User: The target is a universal stress protein family protein from Actinomycetes.

Target sequence: MTVVIGYFGGPEGKAALHHGAMEAQNHGQRLVVVDATPTTGSDSDALRQLDHGGIEYQLHEARLPDPAENVLQAAQEHSASLIVIGLRHRSPVGKLLLGSHAQRVLLEADVPVLAVKSPPSATTG

Starting nanobody, numbered sequentially along the chain: QVQLQESGGGLVQAGGSLRLSCAASGSTVSTSFVTWYRQAPGKQREWVATMNFFGKPFYASSVEGRFTLSRDNAKNTVYLQMNSLKPEDTAVYYCNLFDPYGSYWGQGTQVTVSS

The predicted pose of the binder on its target:
Amino acid sequence: MTVVIGYFGGPEGKAALHHGAMEAQNHGQRLVVVDATPTTGSDSDALRQLDHGGIEYQLHEARLPDPAENVLQAAQEHSASLIVIGLRHRSPVGKLLLGSHAQRVLLEADVPVLAVKSPPSATTG
Amino acid sequence: QVQLQESGGGLVQAGGSLRLSCAASGSTVSTSFVTWYRQAPGKQREWVATMNFFGKPFYASSVEGRFTLSRDNAKNTVYLQMNSLKPEDTAVYYCNLFDPYGSYWGQGTQVTVSS
Repeated sequence: MTVVIGYFGGPEGKAALHHGAMEAQNHGQRLVVVDATPTTGSDSDALRQLDHGGIEYQLHEARLPDPAENVLQAAQEHSASLIVIGLRHRSPVGKLLLGSHAQRVLLEADVPVLAVKSPPSATTG
Repeated sequence: QVQLQESGGGLVQAGGSLRLSCAASGSTVSTSFVTWYRQAPGKQREWVATMNFFGKPFYASSVEGRFTLSRDNAKNTVYLQMNSLKPEDTAVYYCNLFDPYGSYWGQGTQVTVSS
């Protein structure tokens, strides 16, 4: 059984990494991370913290230009039992900002999706 | 609001010991990665040790065998016991907490090891 994390970056991506790692470990499952960020350097510390914490995972190479498609393809390739993604609600029009990548994963996935909300971080704190 | 309070730094002779503390509020150490980094003047910040959320410690090769992590969940605090200190261990030590919602830093505590 395999948990696939769709890592789109940002605080919500970090939340997905943390929750997905806990889920896989609690159930003795394999962990696959799809790094679908536009730049690997912008959130490199999150993956390093998993490494330094001894969390085993396979990094799935993002071969497609669409971040959501990379997650869906990885879930199929690895026969995932669960996809984990992060959600951000930062706009007064919240439901329209359900993130295009997250929305596509939710609508098109053939397996359960765990959507993790990150709380809003303080904009100045 | 997550805050981290490092303490326990100071001046010690080579071969001595210090115990650093990272006390957290607004987040829980037992559901987090708690990591110590250090930074000497003019050098990049370097990873020292990480306590994962299962309470298992991992160490950089430069400190393994000399430094020991421990965790007190009742006090919401992670400790770094530093034994057999060397002048090369001289640095500002920073605690980082990575919980399900974010990553947070303390202000650092100075460790100075004289020869």

Model: Every structure and outcome here comes from a prediction model, so real binding may differ.

User: What does T31→I + F33→I do in CDR1? T31 makes a backbone hydrogen bond to target H18, and F33 lies against target H18, L50, G53 and I55.

Model: The mutant comes out about level in the prediction, so the parent sequence stays. I31 keeps the backbone bond and adds target M22, while I33 only grazes the surface. A hydrophobic gain at one position may offset the loss of the ring at the other.

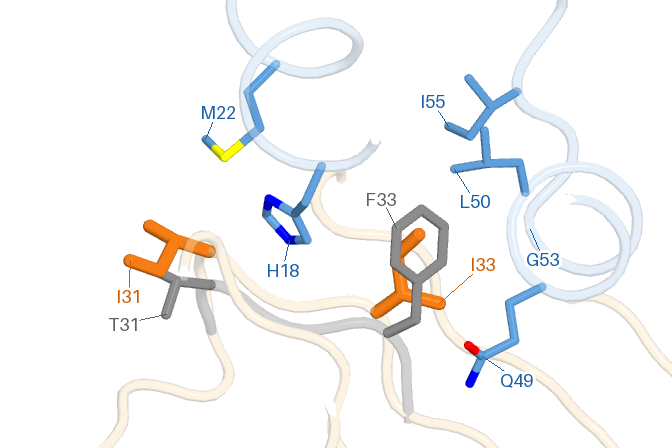
T31→I + F33→I near target H18, M22 and L50, with old side chains gray, new ones orange and target residues blue. These views use one predicted model apiece and draw its polar contacts as dashes; the text follows the consensus of the predictions, so the two can differ.

User: What about T31→I + S103→D? T31 has that bond to target H18, and S103, in CDR3, brushes target Q49.

Model: This mutant is predicted to bind more tightly and becomes the parent sequence. D103 forms a salt bridge with target K14, binder F98 gains target L50, and I31 has no stable contact. The charge pair is a plausible cause, though neither replacement is tested alone.

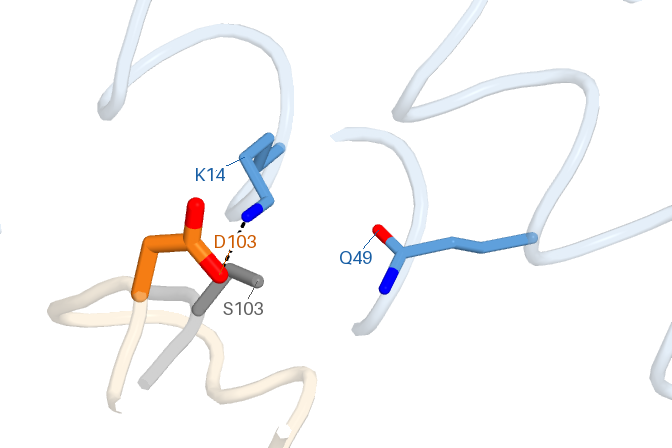
S103→D beside target K14 and Q49.

User: And P100→L + D103→T in CDR3? P100 rests against target A15 and H18, and D103 pairs with target K14.

Model: Predicted binding is essentially unchanged, and neither replacement is kept. L100 contacts target H18 and H19, while T103 gives up the salt bridge. Binder I31 and F33 also pick up target H18. Either these contacts compensate, or the charge pair matters only modestly.

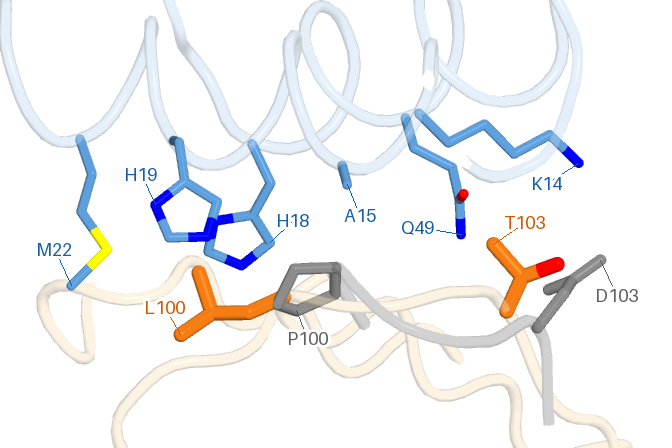
P100→L + D103→T near target K14, H18 and H19.

User: How does F58→Q + F98→V fare? F58, in CDR2, covers target G53 and G54, and F98, in CDR3, contacts target K14, Q49 and L50.

Model: It comes out behind in the prediction. Q58 shifts to target H52 and G54, and V98 reaches only Q49. Binder N96 loses its hydrogen bond to target Q49, and D103 its salt bridge. Valine may be too small to fill this site and support its neighbors.

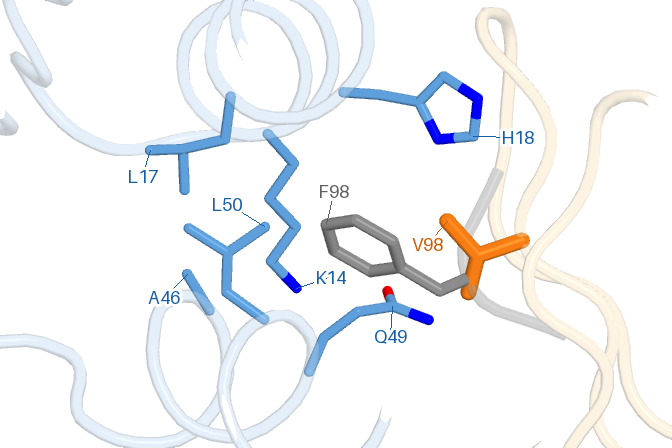
F98→V near target K14, Q49 and L50.

User: What happens with T50→S + F54→G in CDR2? T50 touches target H52 and G53, and F54 meets target M22 and Q25.

Model: The model expects weaker binding, so the parent sequence stands. S50 retains only target H52, and the glycine makes no lasting contact. Both replacements remove nonpolar surface, which probably leaves the interface less well covered.

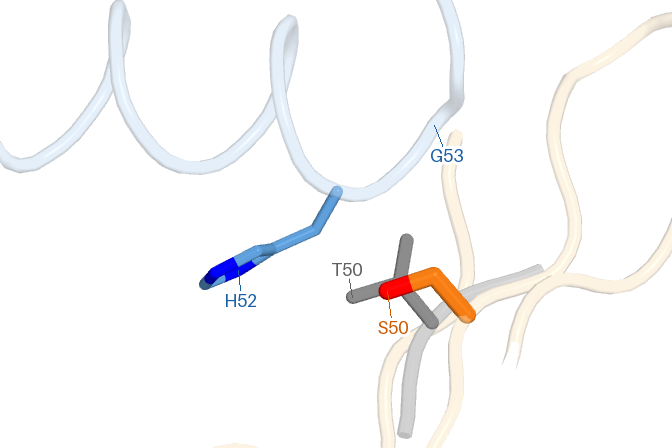
T50→S beside target H52 and G53.

User: Consider N96→T + F98→D in CDR3. N96 hydrogen-bonds to target Q49, and F98 spans target K14, Q49 and L50.

Model: This one falls far behind in the prediction. T96 loses the bond, and D98 forms a salt bridge with target K14 but leaves L50. A second acid near that lysine apparently cannot make up for the missing ring and hydrogen bond.

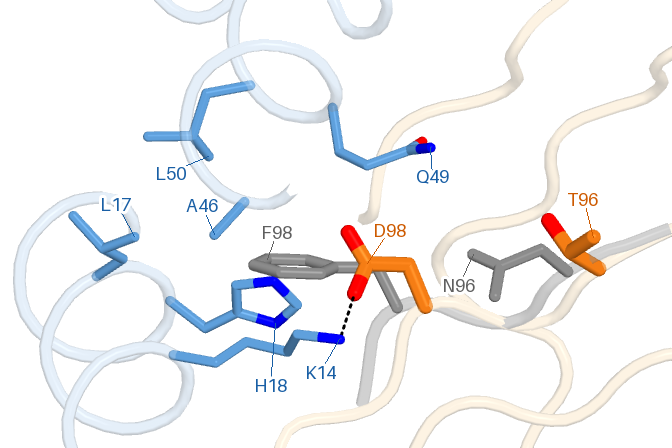
N96→T + F98→D near target K14, Q49 and L50.

User: What of F58→H + P100→V? F58 lies over target G53 and G54, and P100 against target A15 and H18.

Model: The mutant is predicted to bind much more weakly. H58 keeps both glycines and adds a hydrogen bond to the backbone of target G53. V100 touches only target H18, and binder F98 loses target L50. These small shifts hardly explain the drop, though losing proline's rigidity could contribute.

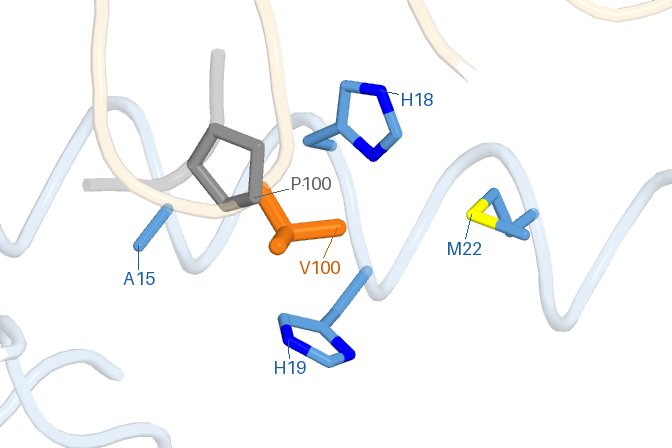
P100→V beside target A15 and H18.

User: And F58→L + G102→K? F58 covers the target's glycine pair, and G102, in CDR3, skims target K14.

Model: It lands far behind the parent sequence in the prediction. L58 still touches both glycines and K102 still skims target K14, so the contacts offer little explanation. Lysine might repel K14 or strain a loop that needs glycine, and leucine lacks a flat face.

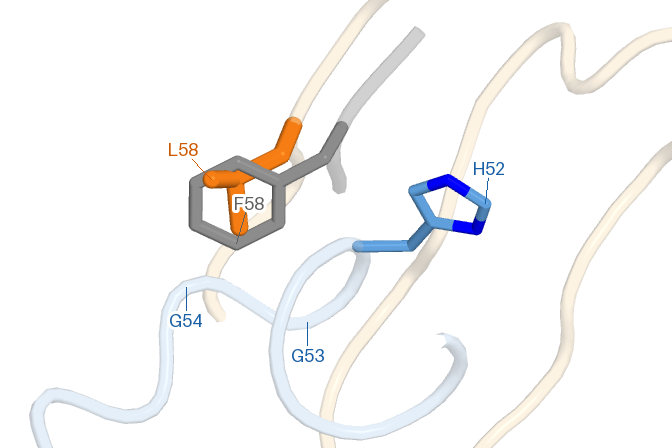
F58→L beside target H52, G53 and G54.

User: How about P100→F + Y101→S in CDR3? P100 meets target A15 and H18, and Y101 leans on target P119.

Model: Predicted binding weakens. F100 contacts target H18 and H19, S101 stays by target P119, and binder F98 loses target L50. Aromatic rings often stack well against proline, so serine may be a poor substitute even while it remains in contact.

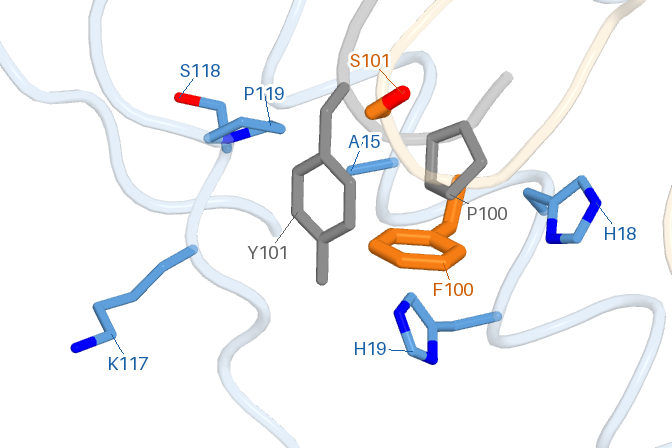
P100→F + Y101→S near target H18, H19 and P119.

User: What does F33→N + T50→N do? F33 now touches target Q49 and G53, and T50 touches target H52 and G53.

Model: It comes out far behind in the prediction, and the model cannot place the nanobody reliably. There are no new contacts to trust, but burying polar amides where nonpolar surface meets the target is probably costly.

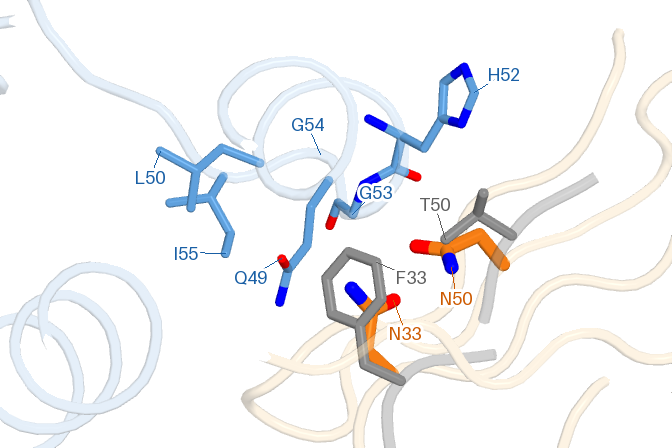
F33→N + T50→N near target Q49, H52 and G53.

User: Take F58→W + Y101→R. F58 sits over target G53 and G54, and Y101 against target P119.

Model: The mutant is predicted to bind more weakly. W58 keeps the glycines and hydrogen-bonds to the backbone of target G53, R101 still reaches target P119, and binder F98 loses target L50. The cause is unclear, but as with histidine at 58, an added bond does not ensure a gain.

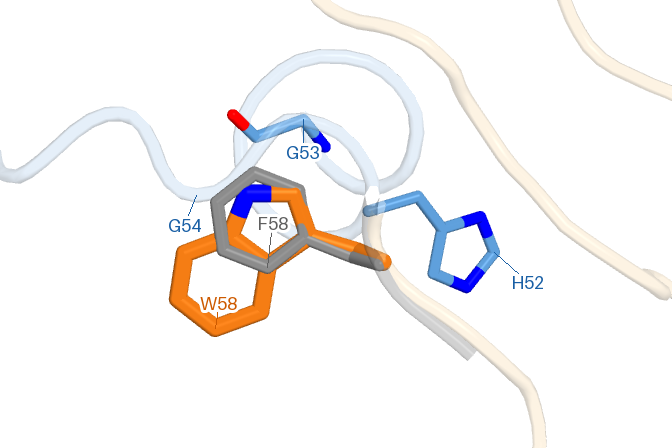
F58→W beside target G53 and G54.

User: And F33→A + Y101→P? F33 contacts target Q49 and G53, and Y101 contacts target P119.

Model: The prediction puts it far behind, with no dependable binding arrangement. Alanine probably leaves a gap, while a second proline directly after binder P100 could distort CDR3. Either might be responsible.

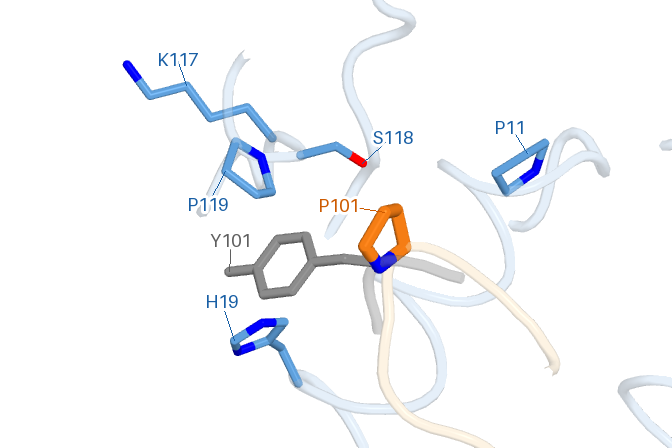
Y101→P near target P119, with the mutant laid onto the earlier design's pose.

User: What about N52→Q + F98→S? N52, in CDR2, touches target G53 and hydrogen-bonds to its backbone, while F98 meets target K14, Q49 and L50.

Model: Much weaker binding is expected, and the placement becomes uncertain. Glutamine's extra length may misalign the amide, and serine removes the bulk at 98, as valine and aspartate do in other losing mutants.

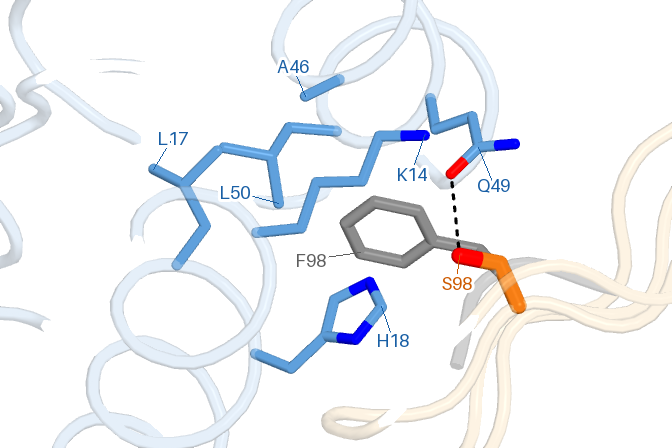
F98→S near target K14, Q49 and L50.

User: How does F58→T + P100→E compare? F58 covers target G53 and G54, and P100 touches target A15 and H18.

Model: It trails the parent sequence in the prediction. T58 leaves the glycines and hydrogen-bonds to the backbone of target H52. E100 contacts target H18 and bonds to H19, while binder F98 loses target L50. The new polar bonds seem not to repay the lost packing.

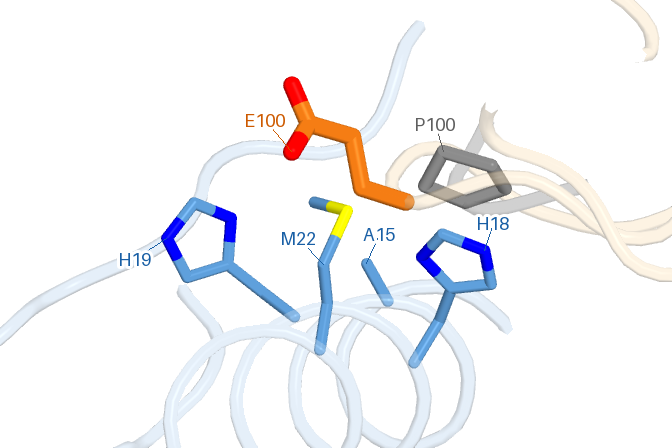
P100→E beside target H18 and H19.

User: And F53→S + F58→Q in CDR2? F53 nestles against target H18, M22 and I55, and F58 against target G53 and G54.

Model: This mutant is predicted to bind far more weakly, and the model settles on no convincing complex. Exchanging both rings for polar side chains probably strips away too much of the hydrophobic surface that holds CDR2 in place.

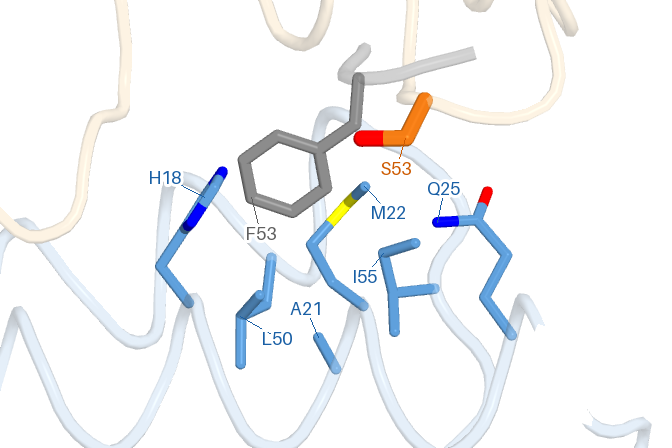
F53→S near target H18, M22 and I55.

User: What happens with F98→W + Y104→Q in CDR3? F98 contacts target K14, Q49 and L50, while Y104 has no regular partner on the target.

Model: It comes out ahead in the prediction and becomes the parent sequence. W98 keeps those contacts, adds target L17 and H18, and hydrogen-bonds to the backbone of K14. Binder N52 and F54 also gain target I55. The larger indole probably fills the site better and supplies an NH donor, although Q104, still away from the target, could help indirectly.

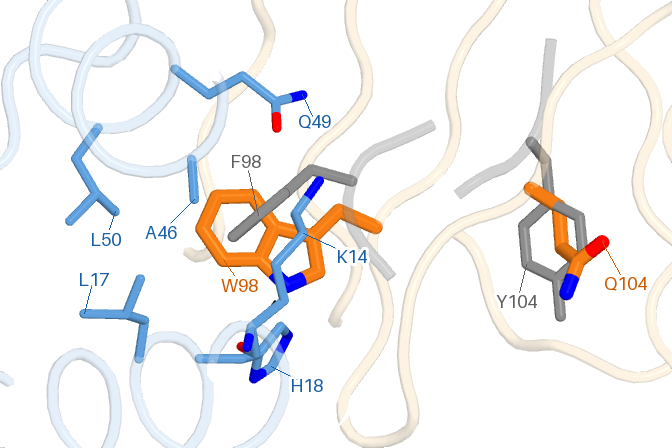
F98→W + Y104→Q with target K14, L17, H18, Q49 and L50.

User: What of T28→D + F33→M in CDR1? T28 makes no stable target contact, and F33 now lies against target Q49, L50 and G53.

Model: The model predicts tighter binding, so both replacements join the parent sequence. M33 contacts target Q49 and I55, and binder F53 gains I55 as well. Flexible, hydrophobic methionine may fit more easily alongside binder W98. D28 makes no lasting contact, but its charge could still contribute.

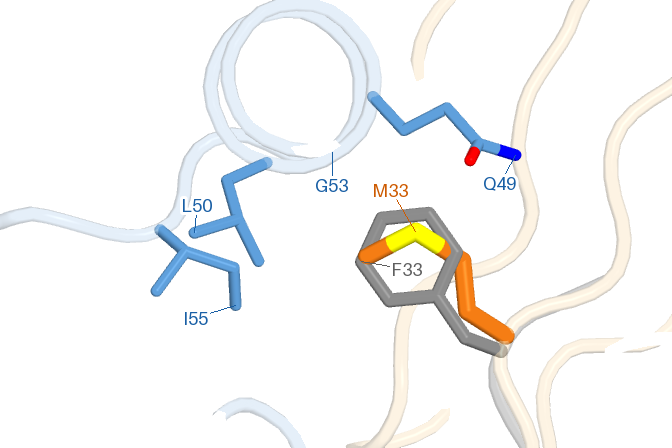
F33→M near target Q49, L50 and I55.

User: How about N52→H + D103→T? N52 bonds to the backbone of target G53 and touches target I55, and D103 pairs with target K14.

Model: The mutant drops far behind in the prediction. The new histidine meets target Q25 and I55 but loses the backbone bond. The salt bridge disappears, and binder W98 loses its hold on target K14. Since D103→T is tolerated in an earlier mutant, position 52 is the likelier cause, though the parent sequence has since changed.

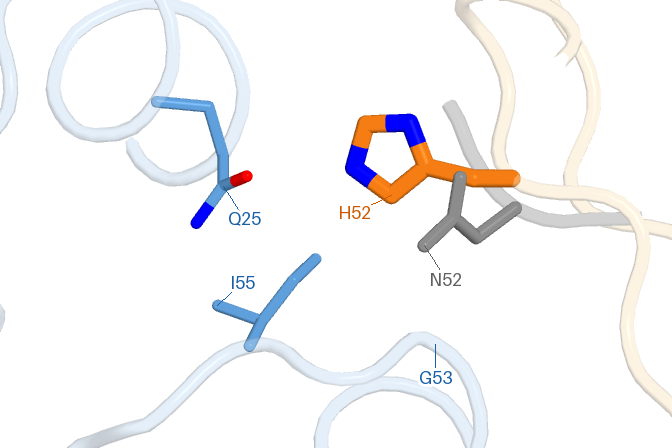
N52→H near target Q25, G53 and I55.

User: And N52→L + Y101→E? N52 has its contacts with target G53 and I55, and Y101 rests on target P119.

Model: It is predicted to bind much more weakly, and in a different pose. L52 now touches target H18, and E101 has no steady partner. Leucine's side chain cannot make asparagine's hydrogen bond, so that loss, together with the tyrosine ring, may let the nanobody shift.

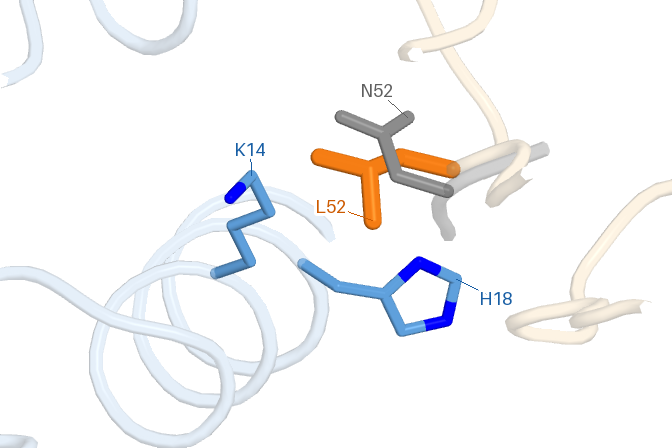
N52→L near target K14 and H18, with the old binder laid onto the new pose.

User: Which design is best overall?

Model: The one carrying T28→D + T31→I + F33→M + F98→W + S103→D + Y104→Q. It comes out far ahead of the start in the prediction, with a confidently modelled interface.

Final sequence: QVQLQESGGGLVQAGGSLRLSCAASGSDVSISMVTWYRQAPGKQREWVATMNFFGKPFYASSVEGRFTLSRDNAKNTVYLQMNSLKPEDTAVYYCNLWDPYGDQWGQGTQVTVSS

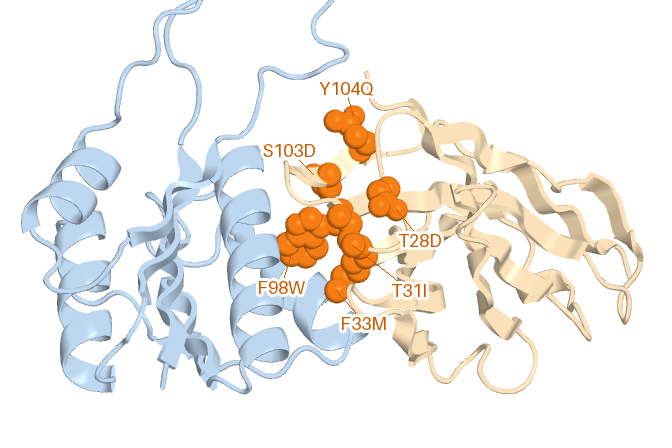
The final complex, with the target pale blue, the binder pale orange and the side chains that differ from the start as orange spheres.

User: What does this target want from a binder?

Model: The predictions favor a hydrophobic core with a few well-placed polar groups, although paired replacements leave individual contributions uncertain. Binder position 98 suits a large aromatic, best tryptophan, wedged among target K14, L17, A46, Q49 and L50. Position 33 suits a sizeable nonpolar residue, with methionine reaching target I55. Phenylalanines at binder 53 and 54 cover the patch around target A21, M22 and I55. Binder F58 lies over target G53 and G54, W47 and T50 meet target H52, and Y101 rests on target P119.

The favored polar contacts are binder N52 to the backbone of target G53, N96 to target Q49 and, less critically, D103 to target K14. Proline suits binder position 100, beside target H18 and H19, though leucine seems tolerated.

The predictions argue against small or polar residues at 33 and 98, against replacing N52, F58 or Y101, and against trading hydrophobic coverage for an extra hydrogen bond or salt bridge.